Researcher: The target is a NifU N-terminal domain-containing protein from the Microgenomates group, possibly just one domain of it, and the binder is a nanobody.

Target: MSDLYQAVLLDELKHPQHKQSLPDPDSVARAVNVSCGDDLTVYLKFSSDQTILDIGWQGNGCAIAQVTMSLLSAHIQGKRVKDVMALTQSDLENLIGIKQISLGRVKCLMLGLEAVQRAIQKTKK

Starting nanobody: EVQLVESGGGLVQAGGFLRLSCELRGSISNLRHMAWFRQAPGKEREFVAGMYRSTYYAEFVKGRFTISRDNAKSTVYLQMSSLKPEDTAIYFCARLLSFLALFLPNSLVYWGRGTQVTVSS

The predicted pose of the binder on its target:
Amino acid sequence: MSDLYQAVLLDELKHPQHKQSLPDPDSVARAVNVSCGDDLTVYLKFSSDQTILDIGWQGNGCAIAQVTMSLLSAHIQGKRVKDVMALTQSDLENLIGIKQISLGRVKCLMLGLEAVQRAIQKTKK
Amino acid sequence: EVQLVESGGGLVQAGGFLRLSCELRGSISNLRHMAWFRQAPGKEREFVAGMYRSTYYAEFVKGRFTISRDNAKSTVYLQMSSLKPEDTAIYFCARLLSFLALFLPNSLVYWGRGTQVTVSS
């Protein structure tokens, strides 16, 4: 089982979900983690009923940042904007199956959500 | 909405063959991370096989089962051979967010209703 876990983890890192730009996005936002040099850009399209119609992302990051962004992007597609704004660190820990994340890794975990929420907030003009 | 429709289960003697099918229907038609699980009476549901870019099998499969797909039909298959009585279970098709979901207690999974496989000695 640990061999399978390592294989599927490496596969997710090599082939992250939604890691691409979107054509004609409704909003684009970037988040950076200056401590690690992590850098993520998120592209969102919204439906008229304020759901996430489509999501794309680009950038580089540590393994936690990339796995979290990969799973987060798959998770939030089709979700209501207000539910995405309500997501917390605990929700992301549950999403990737990590408990008691180290303080140094919290920024990596949260980077993708910060970028997503920033992109959502830009449409509130 | 997502719907998974399994078929192909039944009663077969030990050493026999079955091919299970799972058709993905609804608003999401691309297969992506597809898996087969099984659940015997009184036991927890367990992973059997999964396929997207790579193919994964549980240790107990030992080459006896083959997962495959037909993207044009939005259908995934489980070809089962050399069946044993311990393979008796309800077999479920699943669409996962990621194969990491195999190790995640709270992952969202779309499940089929299952198809019964019974292997007599």
């Amino acid at each position: 089982m640990s061999d399978l876990y390592q294989a599927v983890l490496l596969d997710e890192l090599k082939h992250p979900q939604h890691k691409q730009s979107l054509p004609d996005p409704d909003s684009v936002a970037r988040a950076v983690n200056v401590s690690c040099g992590d850098d993520l850009t998120v592209y969102l399209k919204f439906s008229s009923d304020q759901t996430i119609l489509d999501i794309g992302w680009q950038g580089n990051g540590c393994a936690i940042a990339q796995v979290t962004m990969s799973l987060l992007s798959a998770h939030i597609q089709g979700k209501r904007v207000k539910d995405v704004m309500a997501l917390t660190q605990s929700d992301l820990e549950n999403l990737i199956g990590i408990k008691q994340i180290s303080l140094g890794r919290v920024k990596c975990l949260m980077l993708g959500l910060e970028a997503v929420q920033r992109a959502i907030q830009k449409t509130k003009k | 909405e997502v719907q998974l429709v399994e078929s192909g289960g039944g009663l077969v003697q030990a050493g026999g063959f079955l091919r299970l099918s799972c058709e993905l229907r609804g608003s999401i038609s691309n297969l992506r991370h597809m898996a087969w699980f099984r659940q015997a009476p009184g036991k927890e549901r367990e992973f059997v096989a999964g396929m997207y870019r790579s193919t994964y099998y549980a240790e107990f499969v030992k080459g006896r089962f083959t997962i495959s797909r037909d993207n044009a039909k939005s259908t995934v298959y489980l070809q089962m051979s050399s069946l044993k009585p311990e393979d008796t279970a309800i077999y479920f098709c699943a669409r996962l967010l990621s194969f990491l979901a195999l190790f995640l207690p709270n992952s969202l999974v779309y499940w089929g209703r299952g198809t019964q496989v019974t292997v007599s000695s």

Where is the site?

Modeller: It is mostly helical, spanning target L4 to E12, L71 to H75 and N94 to I96, with nearby loops including H15 and Q17. The binder reaches it chiefly through CDR3. Numbering is sequential along each chain, not an antibody scheme. Every structure and binding effect here is computed rather than measured.

Researcher: Each candidate alters the reference, our best binder so far. What does L100D/S107A in CDR3 do?

Modeller: It is predicted to bind much worse, with no reliable placement. Binder L100 lies against target Y5, V8, L9 and E12, whereas S107 has no stable contact. Aspartate probably suits that largely greasy, partly acidic patch poorly.

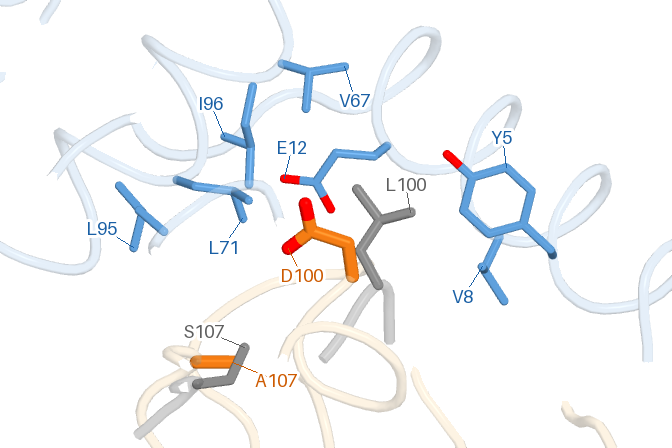
L100D/S107A near target Y5, V8 and E12, with old side chains gray, new ones orange and target residues blue. Throughout, dashed lines are the polar contacts of just the one model drawn; the text follows the consensus of the predictions, so the two can differ.

Researcher: And R53N/F99G, in CDR2 and CDR3?

Modeller: Computed binding goes down. Asparagine still meets target H15, but glycine nearly abandons target V8, and binder S98 and L100 lose target E12. Removing the ring may loosen the loop.

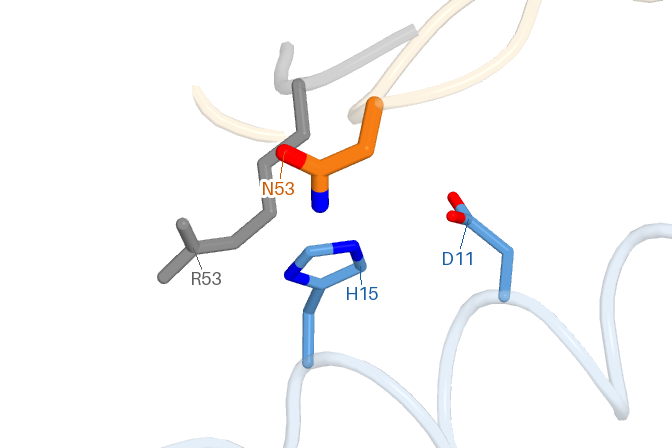
R53N beside target D11 and H15.

Researcher: How about R53K/P105T?

Modeller: Computed binding is essentially unchanged, so the reference stays. Lysine preserves the positive charge and the contact with target H15. Neither residue at CDR3 position 105 steadily touches the target.

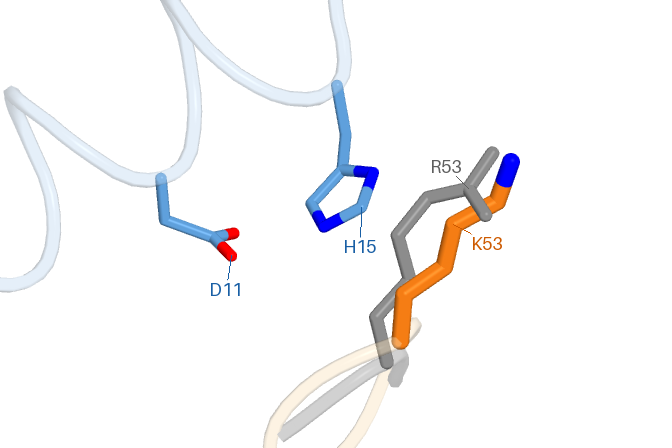
R53K with target D11 and H15.

Researcher: What about R32L in CDR1 with L97D in CDR3?

Modeller: The pair is expected to reduce affinity sharply, leaving no trustworthy pose. In the reference, binder R32 and the L97 backbone hydrogen-bond to target Q17, while L97 covers target A74 and H75. Aspartate is probably a poor replacement for that nonpolar cover, though either substitution could contribute.

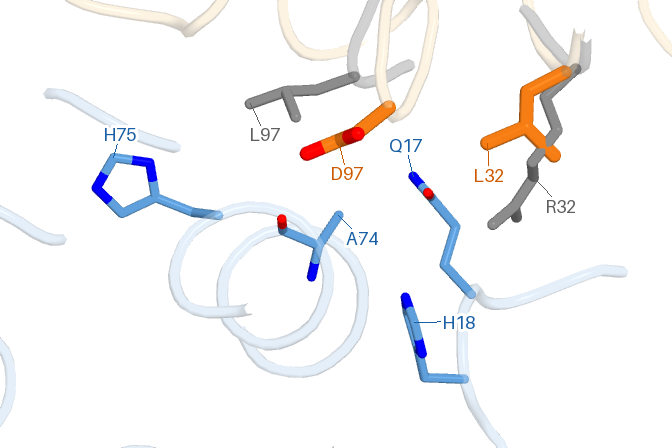
R32L/L97D near target Q17, A74 and H75.

Researcher: What happens with L104N/P105L in CDR3?

Modeller: This candidate is predicted to bind better and becomes the reference. Position 104 trades packing on target I96 for hydrogen bonds to target N94, including its backbone, which suits an amide. L105 makes no lasting contact. Binder S98 gains target L71, and L100 gains L71 and I96, although R32 loses its bond to Q17. The loop seems to settle more snugly.

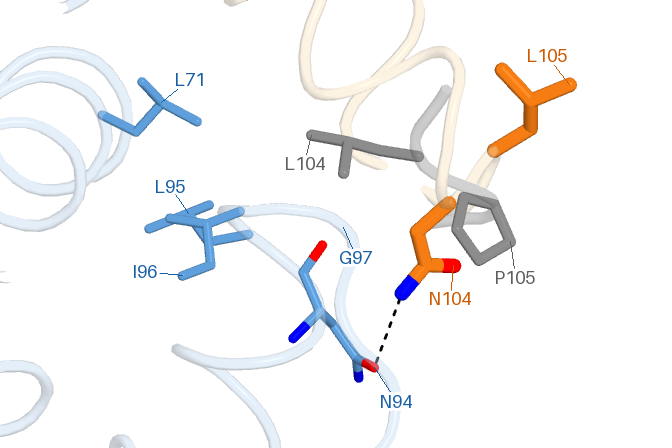
L104N/P105L near target L71, N94 and I96.

Researcher: And S98R/L108M, also in CDR3?

Modeller: Computed binding drops steeply. Arginine gives up serine's hydrogen bond to target E12 and rests on target L95, while methionine loses target H75 and L95. CDR2 gains polar contacts, but binder L97 leaves target Q17, A74 and H75, suggesting that arginine is too bulky here.

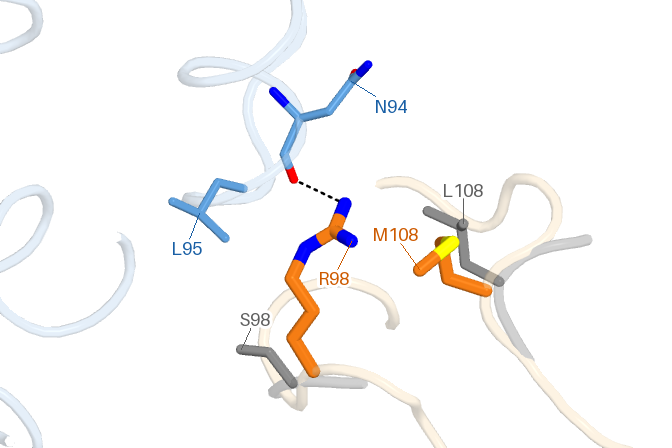
S98R/L108M with target N94 and L95.

Researcher: What of S54I in CDR2 with N104P?

Modeller: That is computed to be strongly unfavorable. Position 54 only grazes target D11 either way. Proline touches target G97 but cannot donate hydrogen bonds to target N94, a plausible cost, and binder L100 loses target I96.

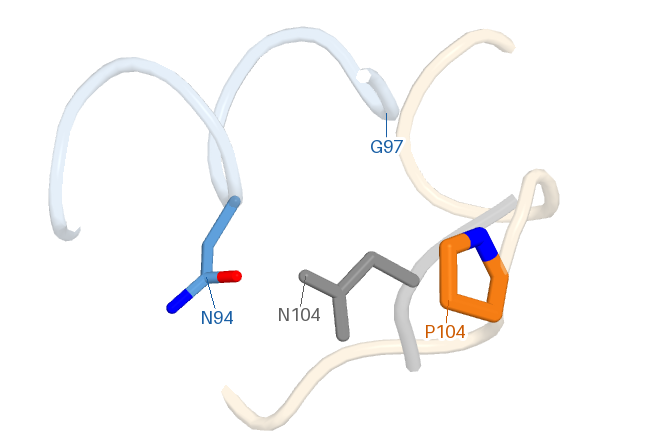
N104P beside target N94 and G97.

Researcher: How does F99K/L108F fare?

Modeller: It is predicted to bind far worse. Lysine keeps target V8 and adds salt bridges to target D11 and E12, while phenylalanine extends to target D91 and N94. Yet binder L97 loses its whole foothold, so the added contacts may come at the expense of the loop's fit.

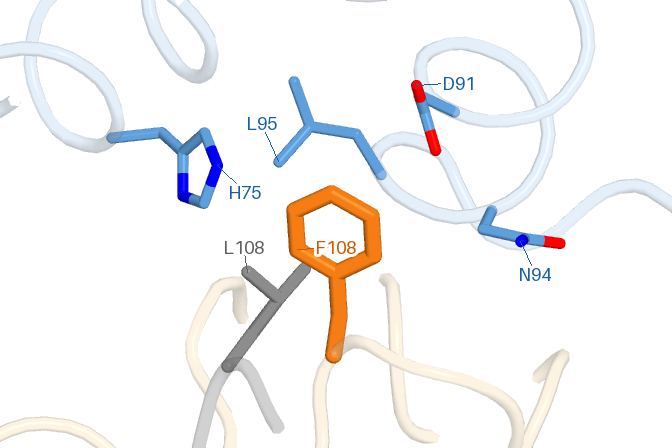
L108F among target H75, D91, N94 and L95.

Researcher: And S98Y/F99V?

Modeller: These substitutions are expected to reduce affinity greatly. Valine retains target V8, but tyrosine hydrogen-bonds to target H75 instead of E12. Binder L97 is dislodged again, consistent with limited room at position 98.

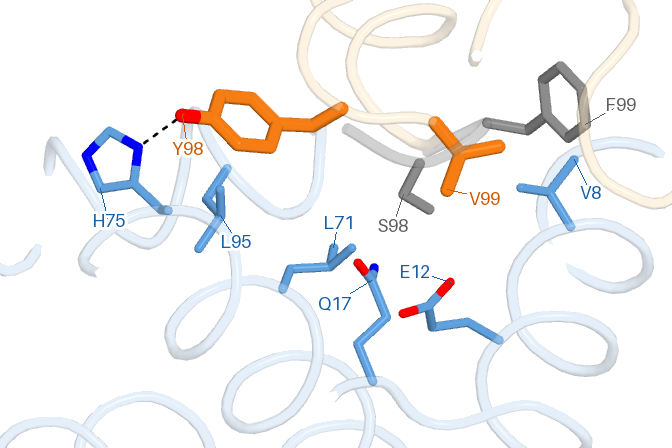
S98Y/F99V near target V8, E12 and H75.

Researcher: What does F103H/N106K do in CDR3?

Modeller: It is computed to be unfavorable. Histidine keeps target Y5 and G97 but loses L4 and V8, which probably prefer a larger, less polar ring. Position 106 has no steady partner before or after.

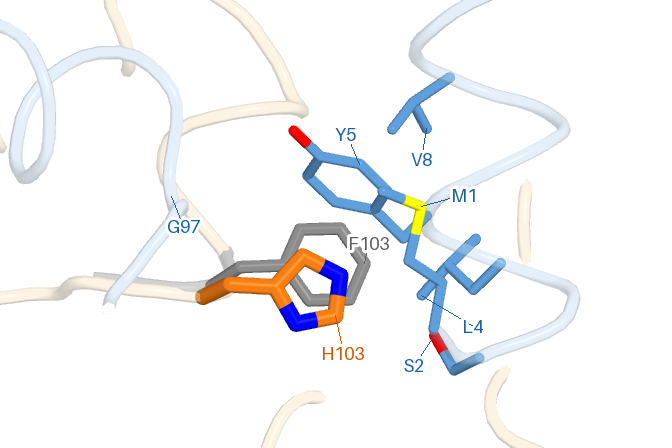
F103H with target L4, Y5, V8 and G97.

Researcher: What about L100T/N104K?

Modeller: Computed binding falls a long way, and no dependable pose emerges. Threonine is probably too short and polar to fill leucine's place among target Y5, V8, L9, L71 and I96. Lysine also replaces the amide that bonds to target N94.

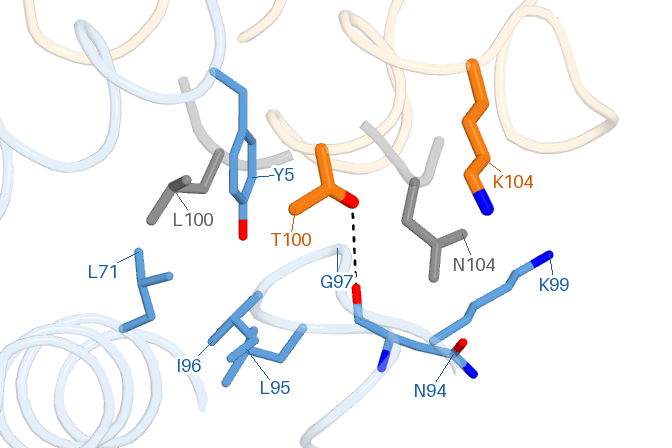
L100T/N104K near target Y5, L71, N94 and I96.

Researcher: And L97M/L100R?

Modeller: The candidate is predicted to bind much worse, again without a credible placement. Methionine keeps position 97 nonpolar for target A74 and H75, so the likelier problem is a charge in the hydrophobic patch that binder L100 fills.

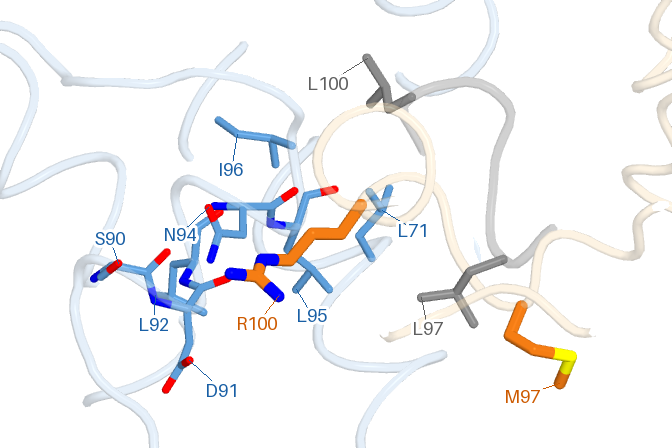
L97M/L100R near target L71, L95 and I96.

Researcher: How about S98N/L108M?

Modeller: Computed binding goes down. Asparagine keeps target L71 but hydrogen-bonds to the target L95 backbone instead of E12, and methionine only brushes target H75. Binder L97 loses target Q17 and A74, so even modest enlargement at 98 may disturb its neighbor.

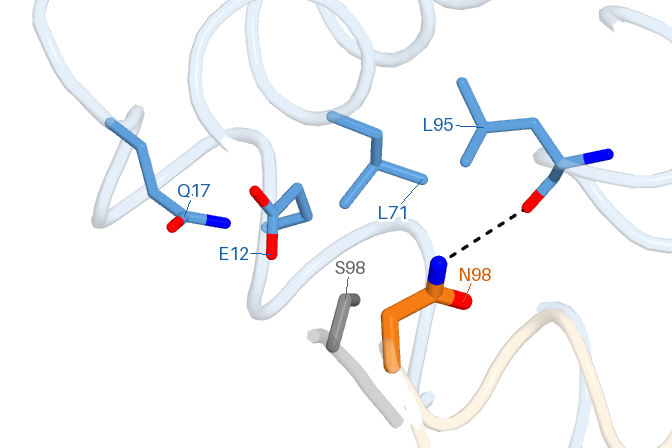
S98N among target E12, Q17, L71 and L95.

Researcher: What happens with R32Y/F103Y?

Modeller: It is computed to be highly unfavorable. Position 32 loses its faint touch on target Q17. Binder Y103 hydrogen-bonds to the target Y5 backbone but leaves target L4 and V8, perhaps repositioned by its hydroxyl. Binder L97's bond to Q17 also disappears.

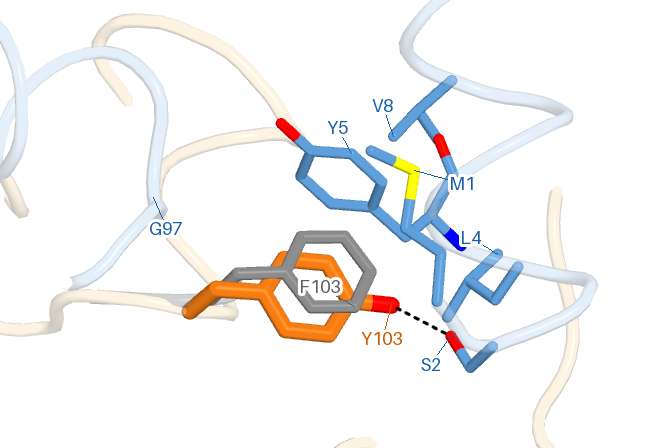
F103Y beside target L4, Y5, V8 and G97.

Researcher: And Y56F in CDR2 with L102I in CDR3?

Modeller: The pair is expected to enhance affinity greatly and becomes the reference. The ring at 56 keeps target L4 and V8 and adds A7 and D11; without a hydroxyl it may sit closer against the helix. Position 102 loses a marginal touch on target L4, and binder R32 regains its bond to target Q17. Neither substitution is tested alone.

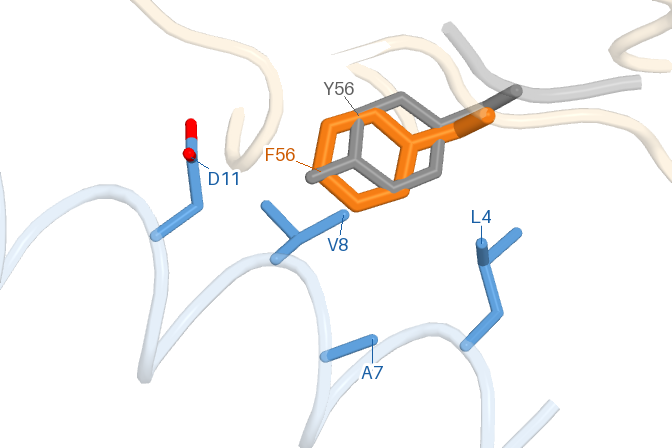
Y56F with target L4, A7, V8 and D11.

Researcher: What about R53T/S98R?

Modeller: It is predicted to bind far worse, in a shifted pose. Threonine retains target H15 and adds a backbone hydrogen bond to target D11. Arginine leaves target E12 and L71 for N94 and G97, and binder L97 loses its contacts, again suggesting crowding.

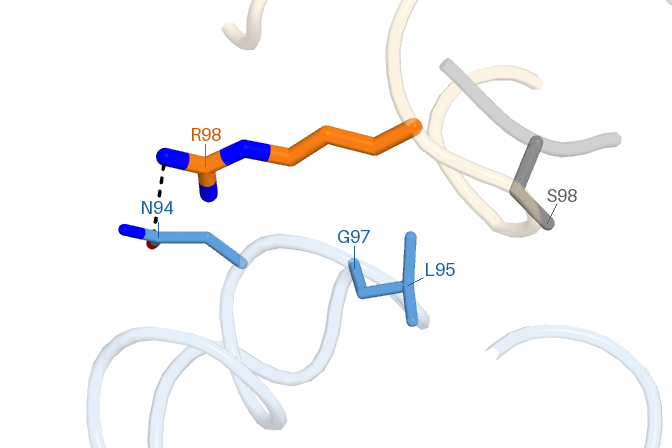
S98R near target N94, L95 and G97.

Researcher: How does S54I/N104F fare?

Modeller: Computed binding goes down substantially. Binder S54 hydrogen-bonds to target D11 in this reference, but isoleucine can only lean on it. Phenylalanine swaps the bonds with target N94 for contact with G97. Both positions seem to prefer small polar groups.

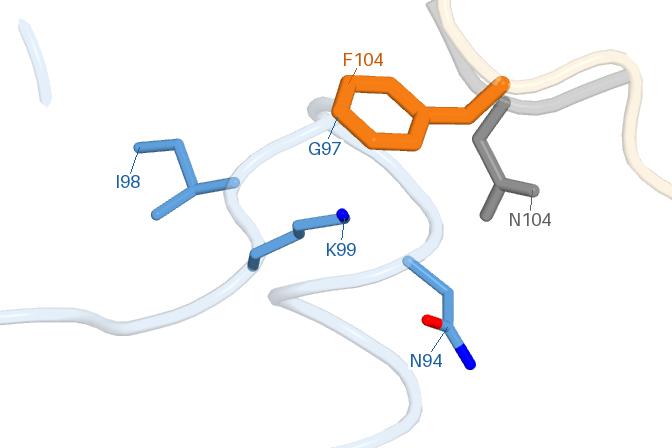
N104F beside target N94 and G97.

Researcher: And F103W/L108D?

Modeller: That is computed to be favorable and becomes the reference. Tryptophan keeps target L4, Y5, V8 and G97 with a broader ring. Where leucine merely skims target K79, aspartate forms a salt bridge to it and hydrogen-bonds to target H75. The charge pairing plausibly helps, though the two contributions cannot be separated.

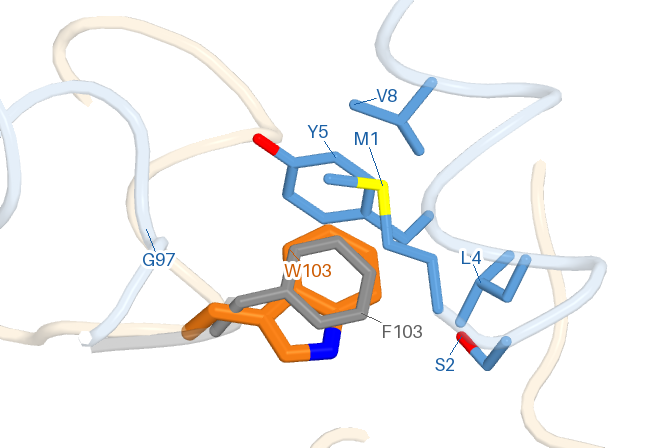
F103W with target L4, Y5, V8 and G97.

Researcher: Which design is best overall?

Modeller: The one carrying Y56F/L102I/F103W/L104N/P105L/L108D, which is predicted to bind far better than the start, with a confidently modelled interface.

Final nanobody: EVQLVESGGGLVQAGGFLRLSCELRGSISNLRHMAWFRQAPGKEREFVAGMYRSTFYAEFVKGRFTISRDNAKSTVYLQMSSLKPEDTAIYFCARLLSFLAIWNLNSDVYWGRGTQVTVSS

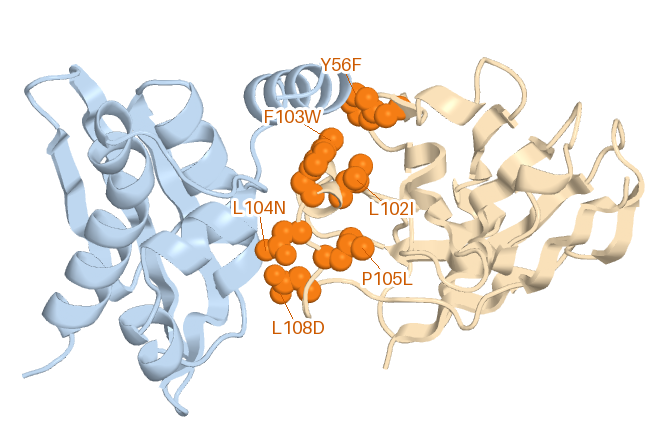
The whole final complex, with the target pale blue, the binder pale orange and side chains that differ from the start as orange spheres.

Researcher: What does this target want from a binder?

Modeller: The predictions favor a hydrophobic core over target L4, Y5 and V8: leucine at binder position 100, phenylalanine at 56 and 99, and tryptophan or phenylalanine at 103. They also favor leucine at 97, against target A74 and H75 with its backbone bonded to Q17.

Around that core, they favor compact polar side chains with matching partners: binder S54 with target D11, S98 with target E12, N104 with target N94, and D108 with target H75 and K79.

Since substitutions come in pairs, these preferences are inferences. The predictions argue against polar or charged residues at 100, anything larger than serine at 98, histidine or tyrosine at 103, and new contacts that pull binder L97 out of place.